# Minibinder mutations against an Actinokineospora STAS domain-containing protein

The target was a STAS domain-containing protein from Actinokineospora.

Target sequence: MALKFPRSPHEQAQRTLTITTHRTGHTTTIAAQGRIDLATEHPWHDALMTTATTDPTTDHLIVDLTAVTFLSWASTAVLLRAHRACTRRGRTLTIHARGPVLTGLQLTSLHDELHIVPATTPAPSPRRQAAASGWLIA

Starting binder sequence: MFKFLRRRPITKEQKEQLKEFIRSNLEEVKEMLKSGEGVDRAYELLLDMMKSLRKISKRAPDVYEQFRDEFYEALRKIEEYFEENN

Predicted complex (target, then binder):
């Protein structure tokens, strides 16, 4: 008899997703850092859909996935749902992505409805070695 | 302007990144099968991936062919799971 357990709360806690939002004028950026997988997708879905549907001052929503290390295929559907919610409200939704996430989105969901922008080269680094030292003070 | 005349073929870099996107998602499916948690969702995820890849198969046929056997192997394992647990 093999003992097999469902994914425990402990295993789920070892997977991290950080979600932040920032507003500048009529543009809101929602950013994810880490893994958007089937264990973390619920908080991501809720945060994304809340941002897309409840802020009356937002005209442009930027979904920044440039720090995402894994994006589940199921989460592409959530992006489309958020896009449609924005469109119904007269808002734009733009997705920033890089690497495999960018290419996967571009080739599998591309040109249907989603506006996907490759991450530009990061703003010229303020000397990465100096930036690493300076982060301890900031 | 002539941008309407041609689609760009996918580049070698795009192809490799697409493979990595697919591979990482297949790893998630395999993990769900090992844990036995969310196998119904793993099945739906796998079917969605296969459907998406068929849409782009003319643009990247070697990508679809590379993963076709892995997709069918995962399907068989999911079906075995359902038979053993139902």
């Amino acid at each position: 008899m093999a003992l097999k357990f469902p994914r425990s709360p402990h295993e789920q806690a070892q997977r991290t997703l950080t979600i932040t939002t920032h507003r500048t004028g009529h543009t809101t950026t929602i950013a994810a850092q880490g893994r958007i997988d089937l264990a973390t997708e619920h908080p991501w879905h809720d945060a994304l859909m809340t941002t897309a549907t409840t802020d009356p001052t937002t005209d442009h929503l930027i979904v920044d996935l440039t720090a995402v290390t894994f994006l589940s295929w199921a989460s592409t559907a959530v992006l489309l749902r958020a896009h449609r919610a924005c469109t119904r409200r007269g808002r734009t939704l733009t997705i920033h992505a890089r690497g495999p996430v960018l290419t996967g989105l571009q080739l599998t969901s591309l040109h249907d409805e989603l506006h996907i922008v490759p991450a530009t080269t990061p703003a010229p680094s303020p000397r990465r070695q100096a930036a690493a030292s300076g982060w301890l003070i900031a | 302007m002539f941008k309407f005349l041609r689609r760009r073929p996918i580049t070698k870099e795009q192809k490799e990144q697409l493979k990595e996107f697919i591979r990482s998602n297949l790893e998630e499916v395999k993990e769900m099968l090992k844990s036995g948690e969310g196998v119904d969702r793993a099945y739906e995820l796998l079917l969605d991936m296969m459907k998406s890849l068929r849409k782009i198969s003319k643009r990247a046929p070697d990508v679809y062919e590379q993963f076709r056997d892995e997709f069918y192997e995962a399907l068989r394992k999911i079906e075995e799971y359902f038979e053993e647990n139902n």

All structures and binding outcomes here were predicted by computation, and none came from an experiment.

## S52W

S52W, in the binder's second helix, was predicted to diminish binding. Serine had rested against target W73 and formed a hydrogen bond with it. With tryptophan, the binder could not be placed reliably, perhaps because the large ring had no room. The starting design remained the incumbent.

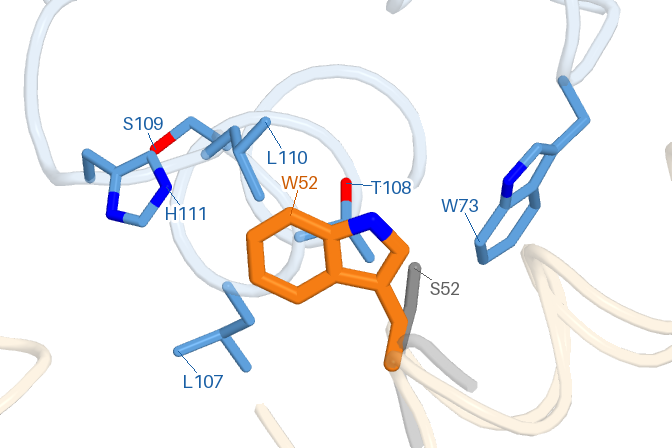
S52W near target W73, L107 and T108, with the old side chain in gray, the new one in orange and target residues in blue. Throughout, dashed lines are the polar contacts of just the one model drawn; the text goes by what most predictions agree on, which may be fewer bonds.

## L45I

Predicted binding was improved by L45I in the second helix, and this variant became the incumbent. Both isomers touched target W73. Binder D48 gained contact with that ring, while binder S52 lost its hydrogen bond to it and binder Q14 left target T103. Branching nearer the backbone may have adjusted the helix's fit around the tryptophan.

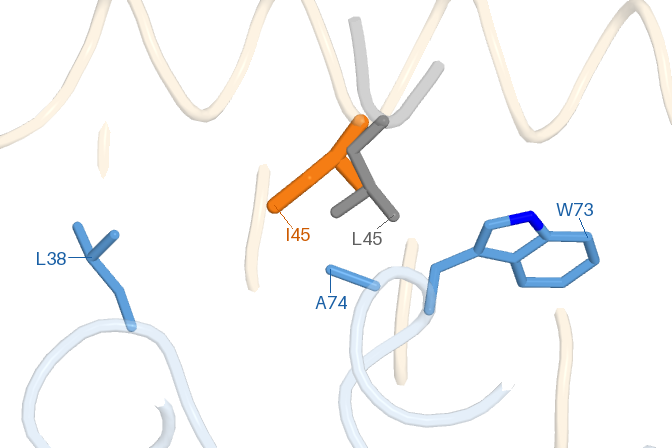
L45I with target L38, W73 and A74.

## I56V

I56V left predicted binding essentially unchanged and was not kept. Valine still reached target L107 from the second helix, although binder D48 lost contact with target W73. Isoleucine's extra carbon appeared to add little.

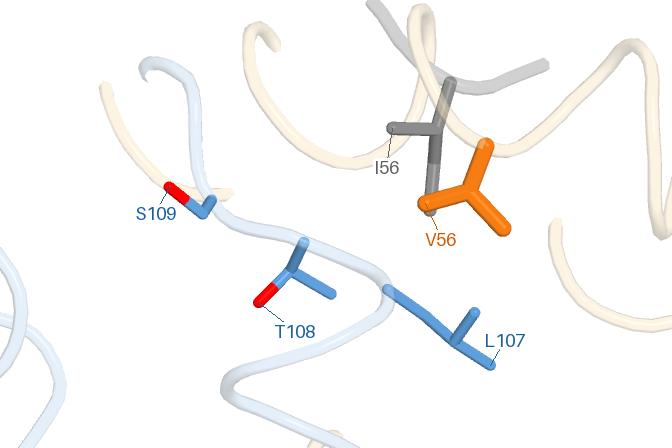
I56V beside target L107, T108 and S109.

## F21Y+S52V

Predicted affinity was much lower with F21Y+S52V. In the binder's first helix, F21 had lain against target W73, P100, V101 and G104. Tyrosine kept only W73 and G104, binder V52 met target T108 as well as W73, and the binder shifted. A hydroxyl may have suited the largely nonpolar site poorly, but neither mutation was tested alone.

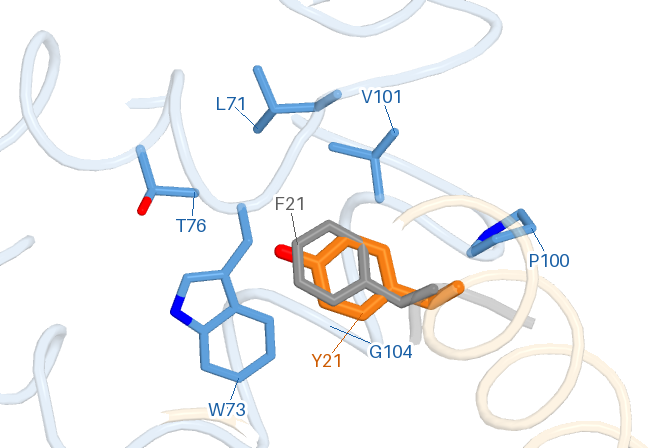
F21Y among target L71, W73, P100, V101 and G104.

## S24D+E28I

The first-helix pair S24D+E28I was computed to be unfavorable. Both positions still touched target F70, but isoleucine could not keep the salt bridge from binder E28 to target R35. That loss may have outweighed any relief of repulsion from nearby target D37, though the new aspartate could also have contributed.

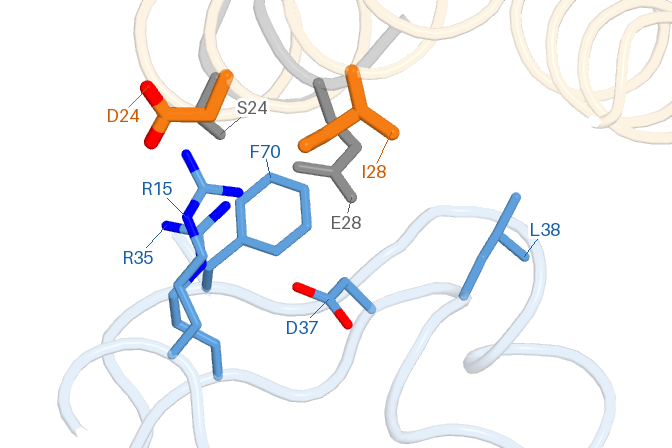
S24D+E28I with target R15, R35, D37 and F70.

## Q17D+D48R

Q17D+D48R was predicted to boost binding, and both mutations joined L45I in the incumbent. Binder position 17, in the first helix, gave up a hydrogen bond to target T103 but stayed against G99 and T103 and added P100. In the second helix, R48 lay against target W73 without the hydrogen bond that aspartate had made. Binder E44 and I45 also gained contact with target A74. Better packing may have compensated for the lost bonds, but the credit could not be divided between the mutations.

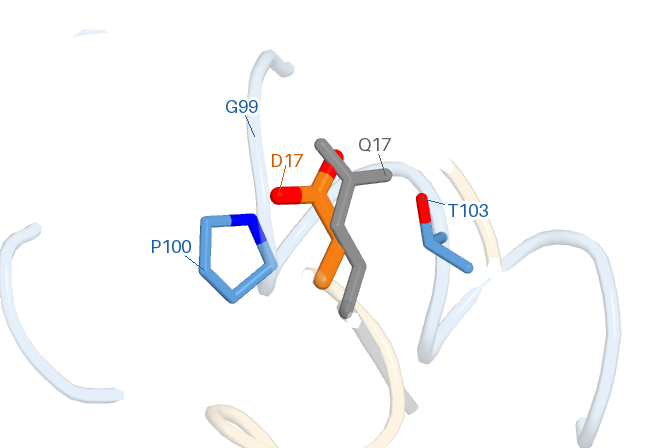
Q17D beside target G99, P100 and T103.

## E20I+I45V

Predicted binding was weaker with E20I+I45V. Binder position 20 touched target P100 either way. Binder I45 had rested on target A74, whereas valine only grazed S72, W73 and A74. Binder E44 and I56 also lost their respective contacts with target A74 and L107. The shorter side chain plausibly loosened the second helix, although its effect was not isolated.

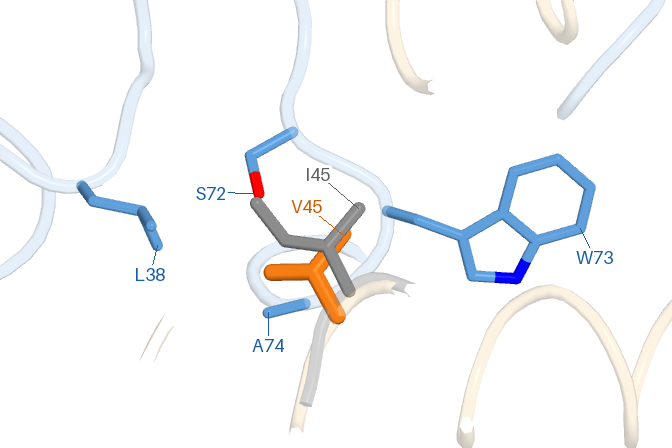
I45V near target S72, W73 and A74, with the old binder overlaid on the new pose.

## I22L

I22L, in the first helix, sharply reduced predicted binding. Isoleucine had made no consistent target contact in the incumbent, while leucine reached target W73. However, binder E44 separated from target A74, and binder I56 from target L107. Leucine's different shape may have disturbed the way the binder's helices sat together, at a cost the new contact could not repay.

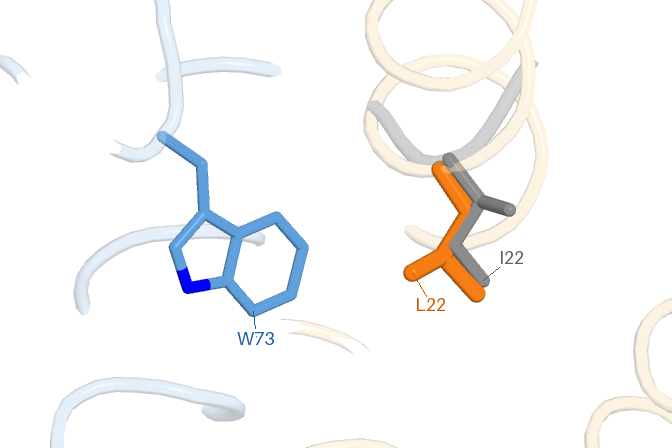
I22L and target W73, with the old binder overlaid on the new pose.

## S24V+I56L

The variant S24V+I56L had lower predicted affinity than the incumbent. Binder position 24 still met target F70, and position 56 still met target L107. These preserved contacts did not explain the decline.

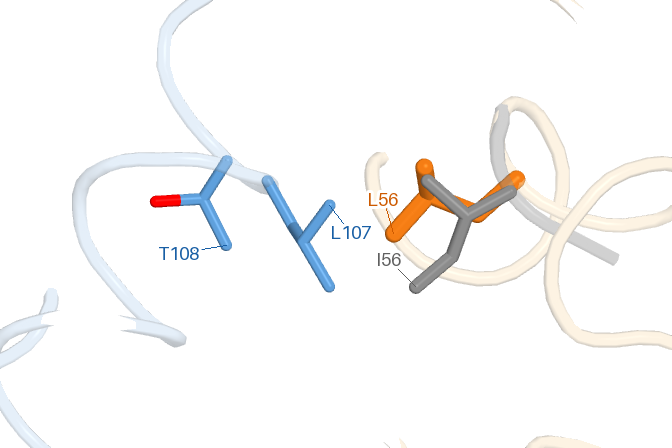
I56L next to target L107 and T108.

## D17S

With D17S, predicted binding was about the same, and the incumbent kept its aspartate. Serine held on to target T103 but no longer reached G99 or P100, while binder R48 gained contact with target A74. A negative charge at this binder position therefore seemed dispensable.

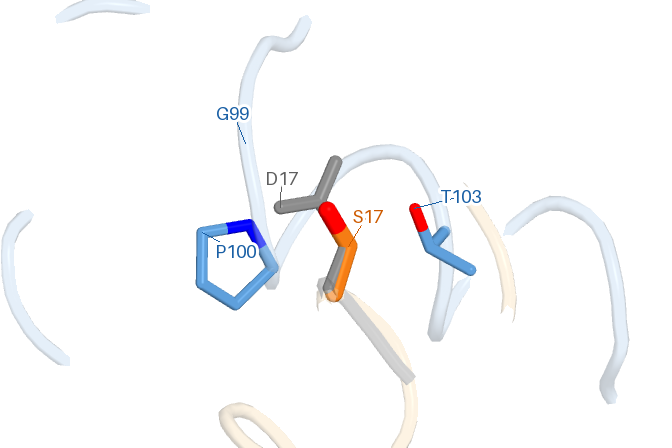
D17S with target G99, P100 and T103.

## M32R

M32R, late in the first helix, was computed to be favorable and was carried forward in the incumbent. Like methionine, arginine leaned on target L38, as its long aliphatic stem allows. Elsewhere, binder K55 gained contact with target L107 and binder S52 eased away from target W73. No new salt bridge appeared, so the benefit may have come from a small change in the overall fit.

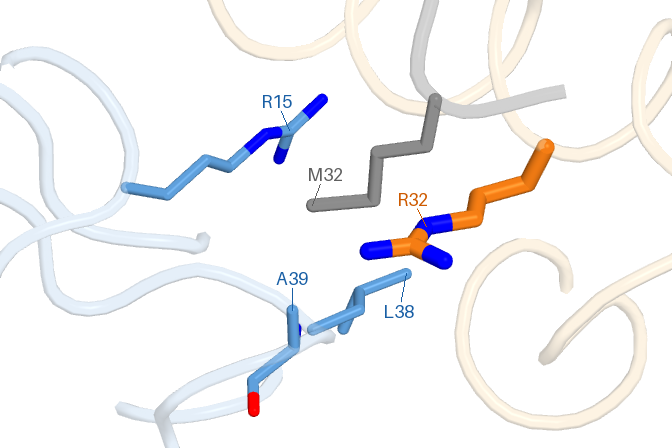
M32R near target R15, L38 and A39.

## K55G

Predicted binding was far weaker with K55G in the second helix. Lysine had lain against target L107, and glycine offered no lasting contact in its place. Binder S52 regained target W73, but binder I45 lost it and binder E44 left target A74. Both the missing side chain and glycine's tendency to destabilize helices could have mattered.

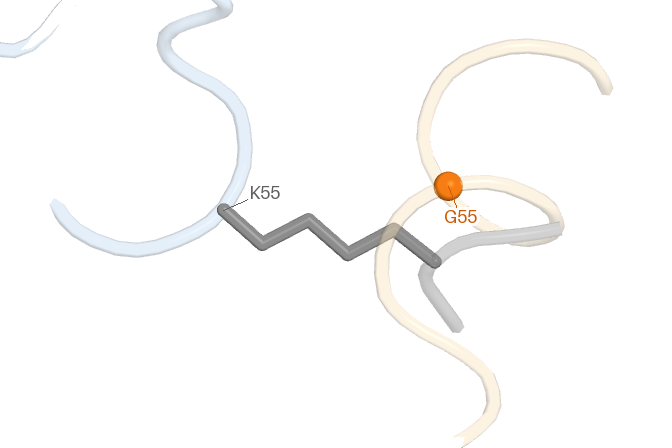
K55G with the old binder overlaid on the new pose and no target residue near enough to draw.

## S52T

S52T was predicted to diminish binding. Serine had only brushed target W73 and T108, whereas threonine settled against both. Meanwhile, binder E44 lost target A74 and binder K55 lost target L107. The added methyl group may have propped the second helix away from its partners on either side.

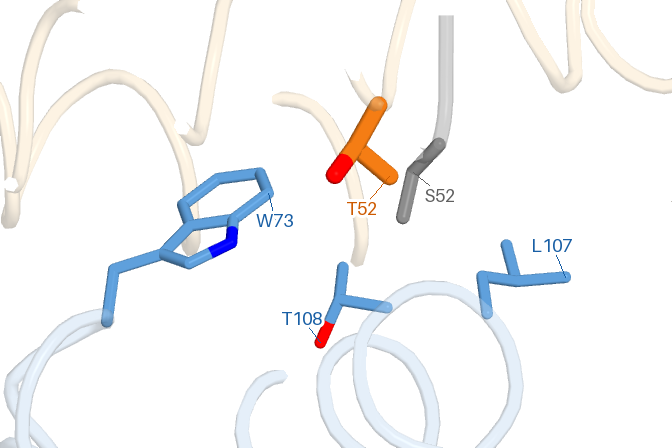
S52T with target W73, L107 and T108.

## S24G+S52T

S24G+S52T was computed to be strongly unfavorable. Binder S24 had rested on target F70, which glycine scarcely reached. Binder T52 sat against target W73, and binder K55 again lost target L107. The decline exceeded that of S52T alone, suggesting an added cost from glycine, through poorer contact with target F70 or a less stable first helix.

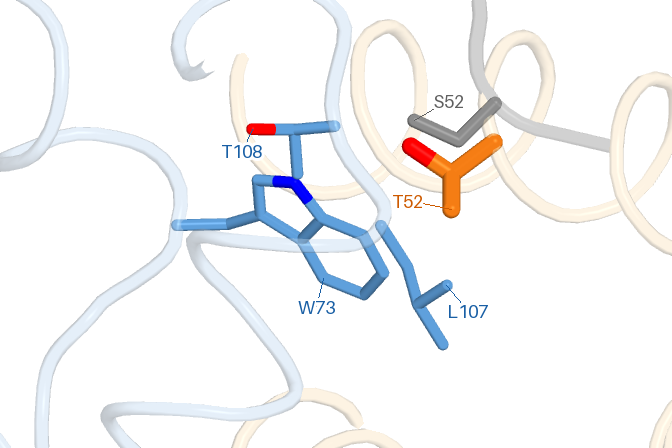
The S52T mutation of this pair, beside target W73, L107 and T108.

## F21W

Predicted affinity was far lower after F21W. Tryptophan retained phenylalanine's contacts with target W73, P100 and G104, added T108, and formed a hydrogen bond to the target's L71 backbone. Binder N25, however, lost its own bond to that backbone and its contact with target S72, while binder E28 left target F70. The larger ring seemed to gain its interactions at the expense of its neighbors along the first helix.

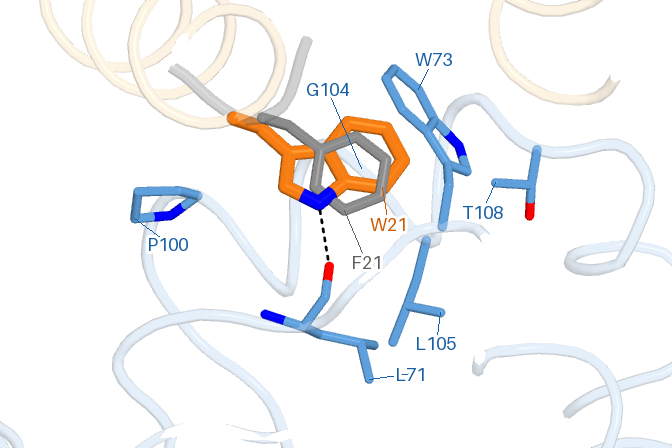
F21W among target L71, W73, P100, G104 and T108.

## S35E+R54E

S35E+R54E made no appreciable difference to predicted binding, so the incumbent stood. Neither binder position engaged the target consistently before or after, although binder S52 gained contact with target W73. The shift toward negative charge was apparently tolerated at these sites outside the interface.

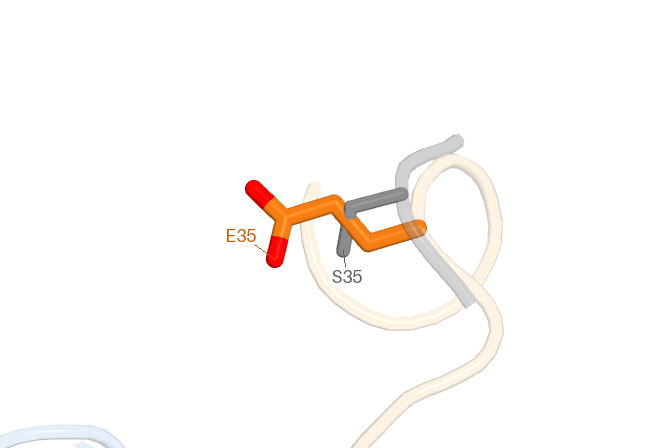
S35E, with no target residue near enough to draw.

## E44D+S52T

Predicted binding was reduced by E44D+S52T. Binder E44 had reached target A74, but the shorter aspartate found no regular partner. Threonine again pressed against target W73 and T108, and binder K55 lost target L107. Because S52T alone had a similar outcome, no separate cost could be assigned to E44D.

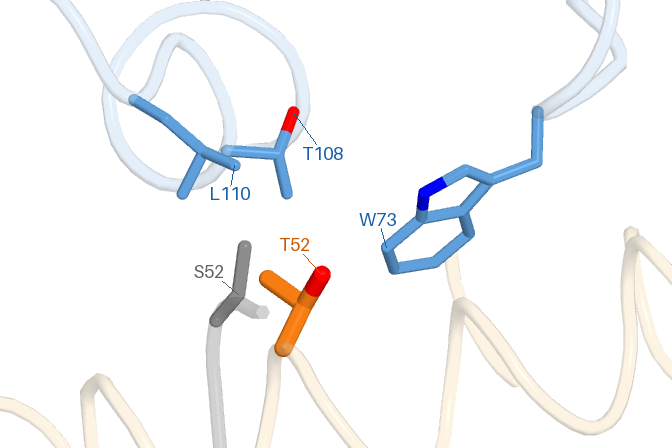
S52T near target W73, T108 and L110.

## S52T+K55G

The combination S52T+K55G was computed to be unfavorable. Threonine made fuller contact with target W73 than serine had, while glycine gave up target L107. Binder E44 lost target A74, and binder I45 lost target W73. The decline was milder than with K55G alone, so the penalties did not simply add, and the contacts did not show why.

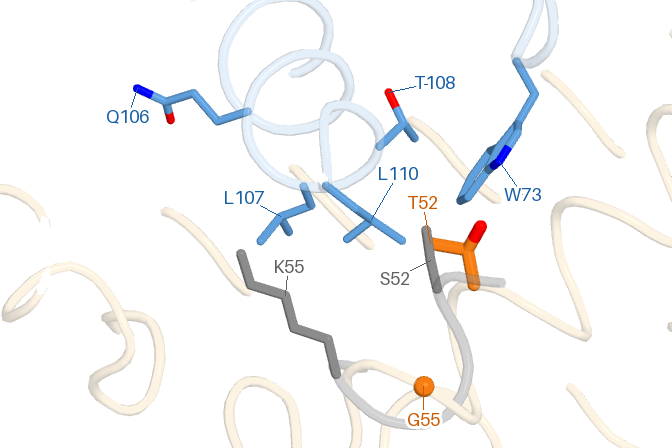
S52T+K55G with target W73, Q106, L107 and T108.

## R41K

R41K, in the second helix, gave weaker predicted binding and was not kept. Lysine preserved both arginine's contact with target L38 and its salt bridge to target E41, yet binder K55 lost target L107 farther along the helix. Arginine's longer reach or broader charged group may have positioned the helix in a way that charge alone could not.

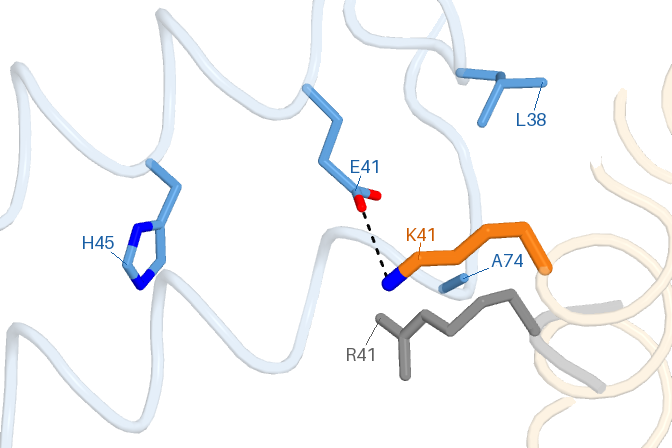
R41K beside target L38, E41, H45 and A74.

## The design with Q17D+M32R+I45 and R48 in place

The best design carried Q17D+M32R+L45I+D48R. Its predicted binding was much stronger than that of the starting design, and its interface was modelled with confidence.

Final binder sequence: MFKFLRRRPITKEQKEDLKEFIRSNLEEVKERLKSGEGVDRAYEILLRMMKSLRKISKRAPDVYEQFRDEFYEALRKIEEYFEENN

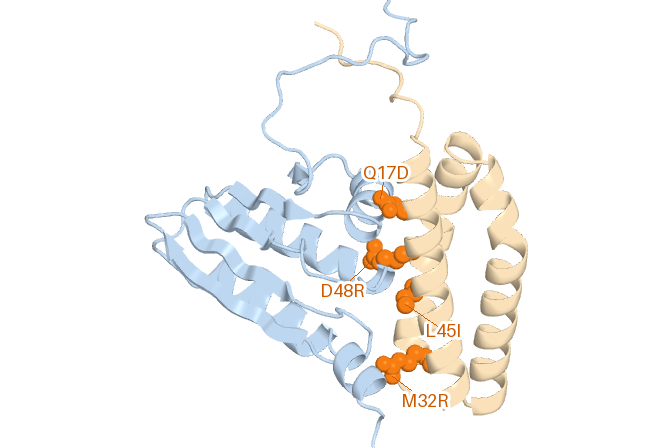
The whole final complex, with the target in pale blue, the binder in pale orange and the side chains changed from the start as orange spheres.

## What the predictions favored

The predictions favored a binder whose helices enclosed target W73, using binder F21, I22, N25, I45, R48 and M49. Shape mattered as well as hydrophobicity. Phenylalanine was preferred to tryptophan at binder position 21, and isoleucine to leucine at both 22 and 45. Binder N25, never mutated, supplied hydrogen bonds to the target backbone at L71 and W73.

On one side of this center, the favored design placed arginines at binder positions 32 and 41 against target L38, with salt bridges from binder R41 to target E41 and from binder E28 to target R35. Binder S24 lay against target F70, and every variant that replaced it had lower predicted affinity, though each carried another mutation. On the other side, binder L18 and K55 covered target L107, and binder D17 met target G99, P100 and T103. Serine served about as well at binder position 17, as did valine in place of I56.

The predictions argued against enlarging binder S52 or F21, putting glycine at helical contact positions, and assuming that swaps such as isoleucine to leucine or arginine to lysine were harmless. They favored side chains that let both helices stay seated, since a new local contact often came with losses elsewhere and weaker predicted binding.